# Designing a minibinder against IscR

The site considered here on IscR, an HTH-type transcriptional regulator from Citrobacter, mixes nonpolar helical surfaces with charged side chains and exposed backbone. A binder must fit this uneven surface while compensating for the water it displaces from polar groups.

Target sequence: MNISDKHSVAMDLLASISEGRISLGTVAEQKGVSLSSLEHLAAALRRGGMVRSTRGPGGGYELTRPLSEIKLVELLKTVGMNEQGHKSVLFKAILHNLGGVTVAQALTTANS

The starting design is a 79-residue minibinder that meets the site with two helices and the loop between them.

Starting sequence: SPETPAQRKYREAVEEAERLMAKVKLAVKDPEEVPDEDAEFLMDTLKLLEKDPSDSPEIIEALEKFNAKLREIYEKAVA

Co-folded model of the target and the binder:
């Protein structure tokens, strides 16, 4: 999974969690990625402090903050650290210049 | 003090740039698909904007060209 796919899948995962849909299997099928890749992304998001595990059998994830309080740069740094190709410098510079854009704002921008 | 027209134009162009940078970062699946000339232009312009964050006509024009290029890249990526 390349770097831009990880970002798209991570955004979809956070949106699904915020909506109460926590089945990684369903998200994996919809995005065409393996369940293990999604479990890896979810673990990365947990280590980054954006989600936490809920308890019990069939447990899932919940956001630690609303999407409007999660900066996009936090997400991109958490999941998008594999810099392949010479143009990765451009995308690192873009990341540096994103300022206060939140995940909520980015989801609205991506859908429009 | 009240925001001048130039200050407003600069702020709005920066906000547009941030929105477009987010769209491009999310939509471009393979960074190597961005043409070399476009990547160099965007990089050079980002360096200029970081060095001179002013509302001068020259900087505002650079921002507008930057935004136009980002828009083009985004539209190609989602086509």
């Amino acid at each position: 999974m390349n770097i831009s796919d990880k970002h798209s899948v991570a955004m979809d995962l956070l949106a699904s969690i915020s909506e109460g849909r926590i089945s990684l299997g369903t998200v994996a099928e919809q995005k065409g990625v393996s369940l293990s890749s999604l479990e890896h992304l979810a673990a990365a998001l947990r280590r980054g402090g954006m989600v936490r595990s809920t308890r019990g059998p069939g447990g899932g994830y919940e956001l630690t903050r609303p999407l409007s309080e999660i900066k996009l740069v936090e997400l991109l740094k958490t999941v998008g650290m594999n810099e392949q190709g010479h143009k990765s410098v451009l995308f690192k510079a873009i990341l540096h210049n994103l300022g206060g854009v939140t995940v909520a704002q980015a989801l609205t921008t991506a859908n429009s | 003090s009240p925001e001048t027209p130039a200050q407003r134009k600069y702020r709005e162009a920066v906000e547009e740039a941030e929105r477009l940078m987010a769209k491009v970062k999310l939509a471009v699946k393979d960074p190597e698909e961005v043409p070399d000339e476009d990547a160099e232009f965007l990089m050079d312009t980002l360096k200029l904007l970081e060095k001179d964050p002013s509302d001068s006509p020259e900087i505002i024009e650079a921002l507008e060209k930057f935004n136009a290029k980002l828009r083009e890249i985004y539209e190609k990526a989602v086509a």

Every structure is a prediction, and each statement about binding is deduced from those models without experimental measurement. Each trial makes one mutation in the reference, the best design so far, and is judged against it.

Trial 1. P35->W replaces a binder loop proline that only grazes target K87. The modelled interface deteriorates. The variant has no reliable placement on the target, so its contacts are unknown. Proline restricts the backbone and may help shape the loop despite touching so little.

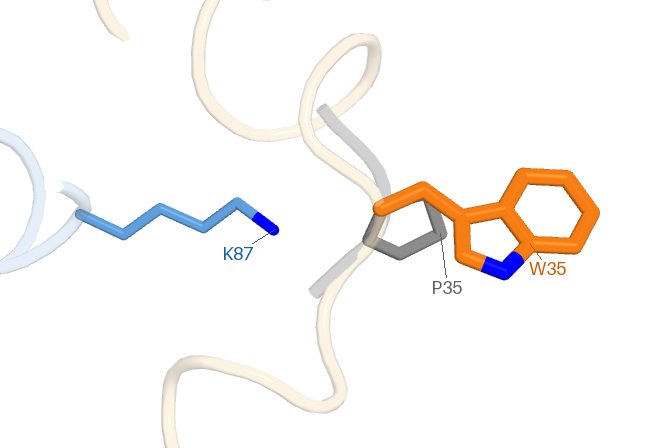
P35->W overlaid on the reference pose near target K87, with the old side chain gray, the new one orange and the target blue. Throughout, dashed lines are the polar contacts of just the one model drawn; the description keeps to bonds found in a majority of the models.

Trial 2. L46->R alters a leucine in the binder's second helix that rests against target A93 and N97. This mutation is expected to reduce affinity. No dependable complex emerges; a long, charged side chain probably suits the small nonpolar surface of target A93 less well than leucine does.

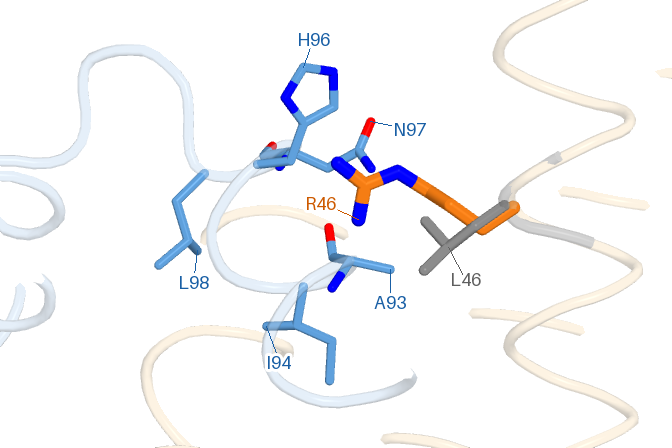
L46->R overlaid on the reference pose, with target A93, I94, H96, N97 and L98.

Trial 3. K23->N shortens a lysine in the binder's first helix that contacts target T109. The variant is predicted to bind worse, and its position is uncertain. Asparagine has less reach and is less favorable in a helix, either of which could matter.

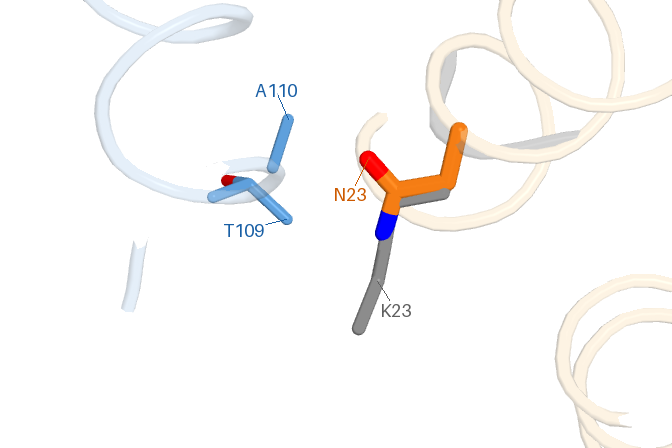
K23->N beside target T109 and A110.

Trial 4. M43->Y puts an aromatic ring in the second helix, where methionine lies against target V89, L90 and A93. Predicted binding weakens. The model cannot settle on a bound arrangement, perhaps because a rigid ring cannot follow this surface as flexible methionine does.

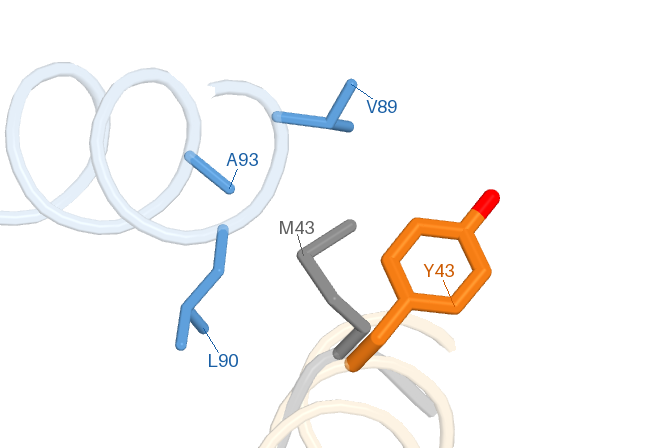
M43->Y superimposed on the reference pose, with target V89, L90 and A93.

Trial 5. A22->P changes a first-helix alanine that lightly brushes target L72, L98 and V101. The modelled interface deteriorates, leaving no trustworthy contacts to inspect. Proline lacks the amide hydrogen needed for helical hydrogen bonding and probably distorts this segment.

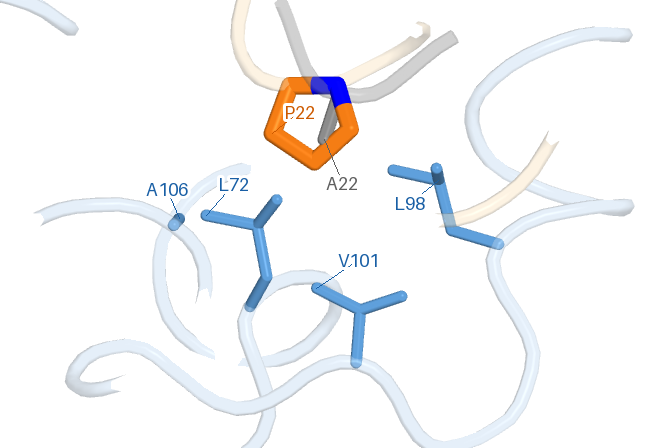
A22->P overlaid on the reference pose, with target L72, L98, V101 and A106.

Trial 6. K29->L replaces a loop lysine whose backbone hydrogen-bonds to target N2 and S4. Affinity is expected to fall, and the binder is not placed with confidence. Leucine has the same backbone groups, so the old contacts do not directly explain the loss.

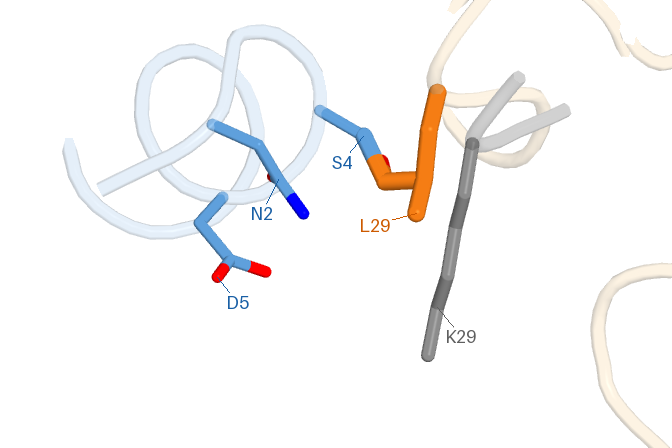
K29->L near target N2, S4 and D5.

Trial 7. P35->I substitutes a branched side chain for the loop proline at the fringe of target K87. This variant is predicted to bind worse and lacks a well-defined pose. Since isoleucine and tryptophan both fare poorly, proline's backbone constraint may matter more than added nonpolar surface.

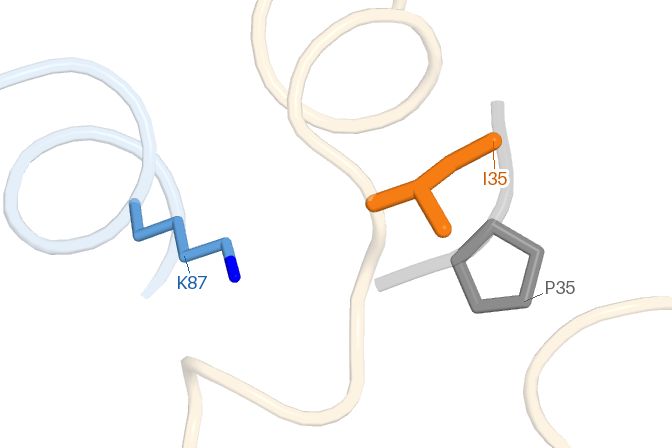
P35->I beside target K87.

Trial 8. K29->S places a small polar residue where the binder's loop backbone bonds to target N2 and S4. The modelled interface deteriorates, and the new contacts are uncertain. Serine and leucine both remove a positive charge, so a lost attraction to nearby target D5 is possible, although no such salt bridge is modelled.

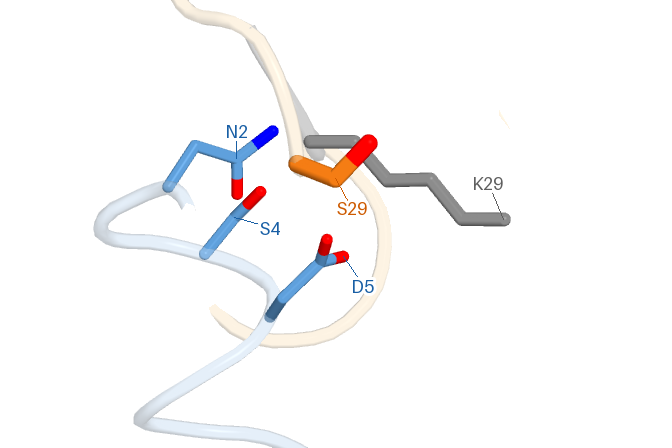
K29->S superimposed on the reference pose, with target N2, S4 and D5.

Trial 9. L46->Y enlarges the second-helix residue that meets target A93 and N97. The mutation is expected to reduce affinity, so the starting design remains the reference. No reliable complex is obtained. Tyrosine, like arginine, is larger and more polar than leucine, suggesting that a compact nonpolar group fits better.

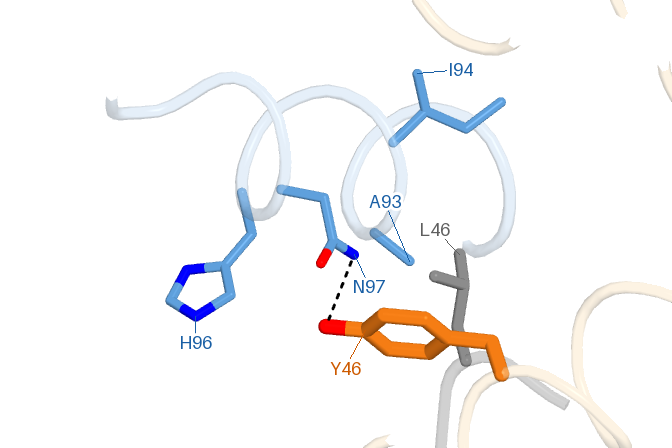
L46->Y with target A93, I94, H96 and N97.

Trial 10. K25->L removes a charge from the first helix, where lysine lies against target L76 and F91. The modelled interface improves greatly, and this variant becomes the reference. Binder L25 keeps both contacts and adds target I94 and L95. Elsewhere, binder R19 gains target T109 and binder M21 gains target L98, while binder L46 loses target N97. Leucine probably fills this hydrophobic patch without the cost of stripping water from a charged amine.

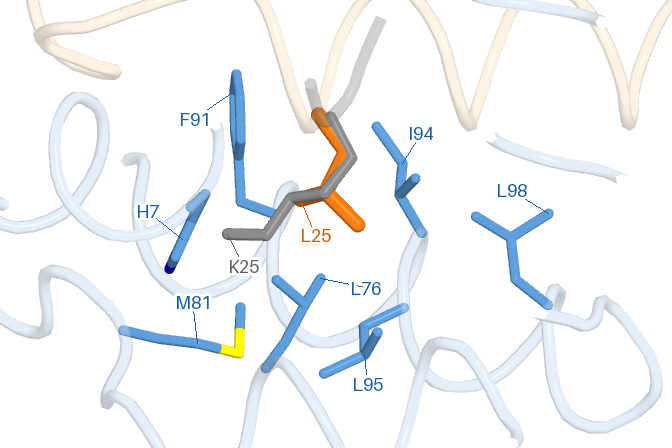
K25->L among target L76, F91, I94, L95 and their neighbors.

Trial 11. L25->H exchanges that leucine, in contact with target L76, F91, I94 and L95, for a polar ring. The variant is predicted to bind far worse. Histidine retains all but target L95. Binder R19 and P31 lose target T109 and N82, respectively, although binder L46 regains target N97. Burying ring nitrogens among nonpolar groups is likely to be costly.

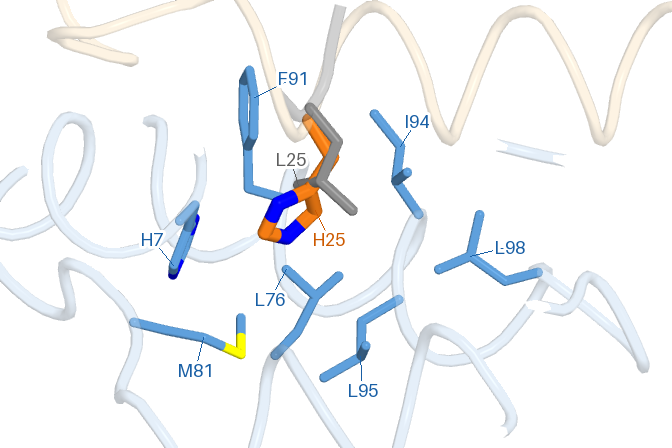
L25->H among target L76, F91, I94, L95 and their neighbors.

Trial 12. M21->L changes a first-helix methionine touching target I94, N97 and L98. Predicted binding is essentially unchanged, and the reference keeps methionine. The new leucine contacts target I94 and N97 only. Binder L25 and P31 lose target F91 and N82, respectively, while binder L46 regains target N97. The position appears to tolerate another nonpolar residue of similar size.

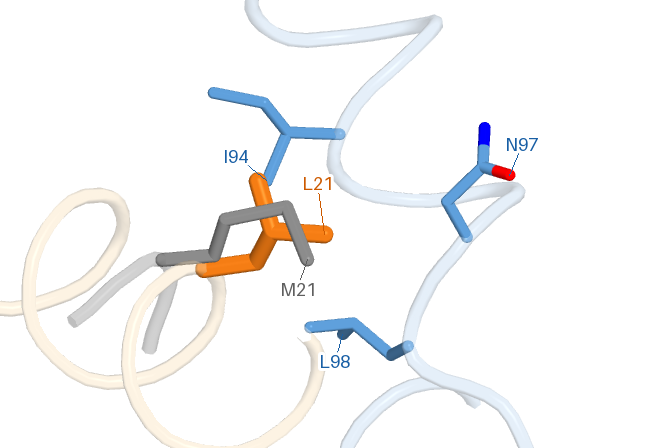
M21->L with target I94, N97 and L98.

Trial 13. A22->E introduces an acid at the first-helix alanine that skims target L72 and L98. A large reduction in affinity is expected. The binder has no dependable placement, plausibly because glutamate brings both bulk and charge to a close approach between nonpolar surfaces.

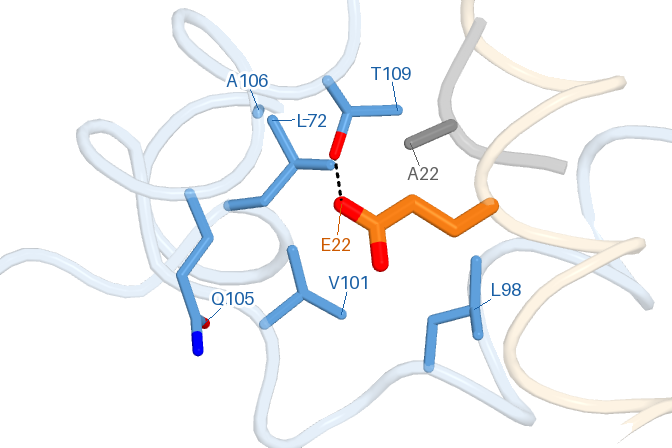
A22->E near target L72, L98, V101, Q105, A106 and T109.

Trial 14. L25->F sets a larger hydrophobic side chain where leucine meets target L76, F91, I94 and L95. The modelled interface deteriorates sharply. Phenylalanine reaches target H7 and M81 but gives up target L95, while binder E18 and P31 lose target L98 and N82, respectively. The flat ring may shift the binder out of register: touching more residues does not ensure a better fit.

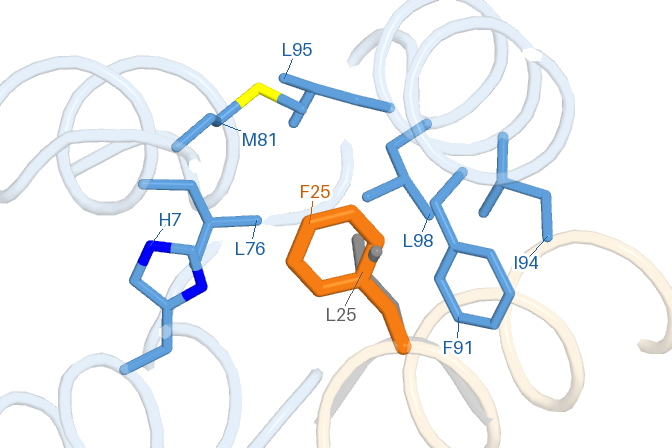
L25->F among target H7, L76, M81, F91, I94, L95 and L98.

Trial 15. M21->R puts a positive charge in place of the methionine against target I94, N97 and L98. Much worse binding is predicted, with no convincing bound arrangement. Given that leucine is tolerated here, the likely difficulty is accommodating a long, charged group beside nonpolar target side chains.

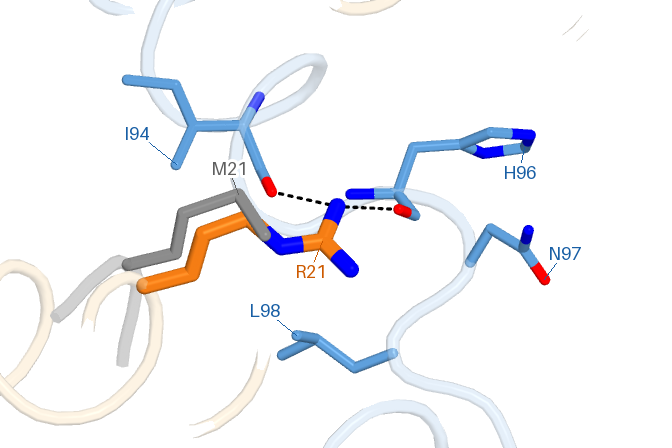
M21->R with target I94, H96, N97 and L98.

Trial 16. E32->Y replaces a loop glutamate that lies against target G85 and K87. Its side chain hydrogen-bonds to the backbone of target H86 and K87, and its own backbone bonds to target K87. The mutation is expected to reduce affinity greatly. Tyrosine makes only a glancing contact with target K87; binder V24 and V34 lose target F91, and binder L25 loses target L95. The carboxylate probably anchors the loop by accepting hydrogen bonds at the start of a target helix, a role tyrosine does not reproduce.

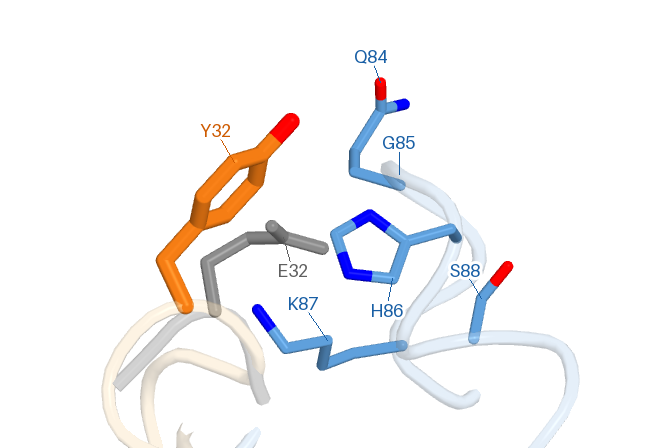
E32->Y beside target Q84, G85, H86, K87 and S88.

Trial 17. E18->Q converts a first-helix acid touching target L98 into a neutral amide. The modelled interface improves greatly, and the mutation is carried forward. Glutamine keeps the contact, binder L25 now also reaches target L98, and binder L46 regains target N97. Binder M21 and M43 lose target L98 and V89, respectively. Removing the charge while preserving size may let the helix settle more easily against nonpolar surface.

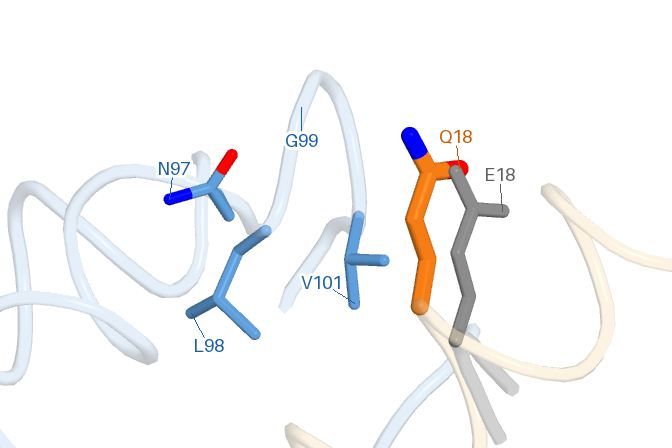
E18->Q with target N97, L98, G99 and V101.

The best design is E18->Q + K25->L, which is predicted to bind far better than the starting design and has a confidently modelled interface.

Final sequence: SPETPAQRKYREAVEEAQRLMAKVLLAVKDPEEVPDEDAEFLMDTLKLLEKDPSDSPEIIEALEKFNAKLREIYEKAVA

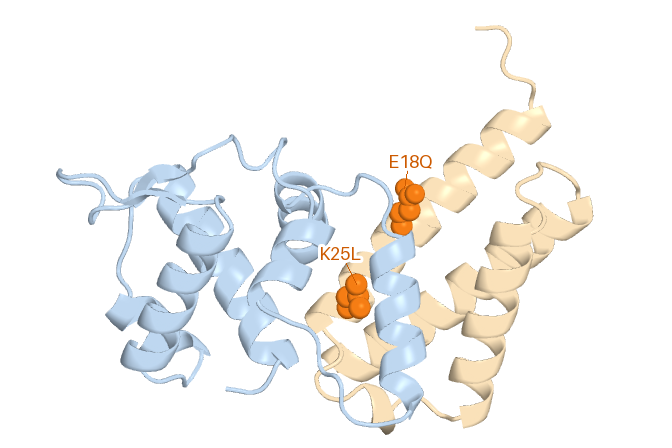
The final complex, with the target pale blue, the binder pale orange and the side chains from E18->Q + K25->L as orange spheres.

The predictions favor a binder whose first helix covers the target's hydrophobic patch of L76, F91, I94, L95 and L98 without pressing charges into it. Binder position 25 is central, and leucine there is strongly preferred to lysine, histidine or phenylalanine. Around it, the models favor neutral glutamine over glutamate at 18, methionine or leucine over arginine at 21, and alanine over proline or glutamate at 22. Lysine at 23, beside target T109, fares better than asparagine.

In the binder's loop, the predictions favor keeping E32 for its hydrogen bonds to the target backbone, along with K29 and P35, whose roles are less clear. In the second helix, binder D36 forms a salt bridge with target K87, though no trial tests its contribution, and binder M43 and L46 supply moderately sized nonpolar contacts. The changes to avoid, on these predictions, are charges facing the hydrophobic patch, bulky rings at the positions tested, and substitutions likely to disturb the shape of the helices or loop.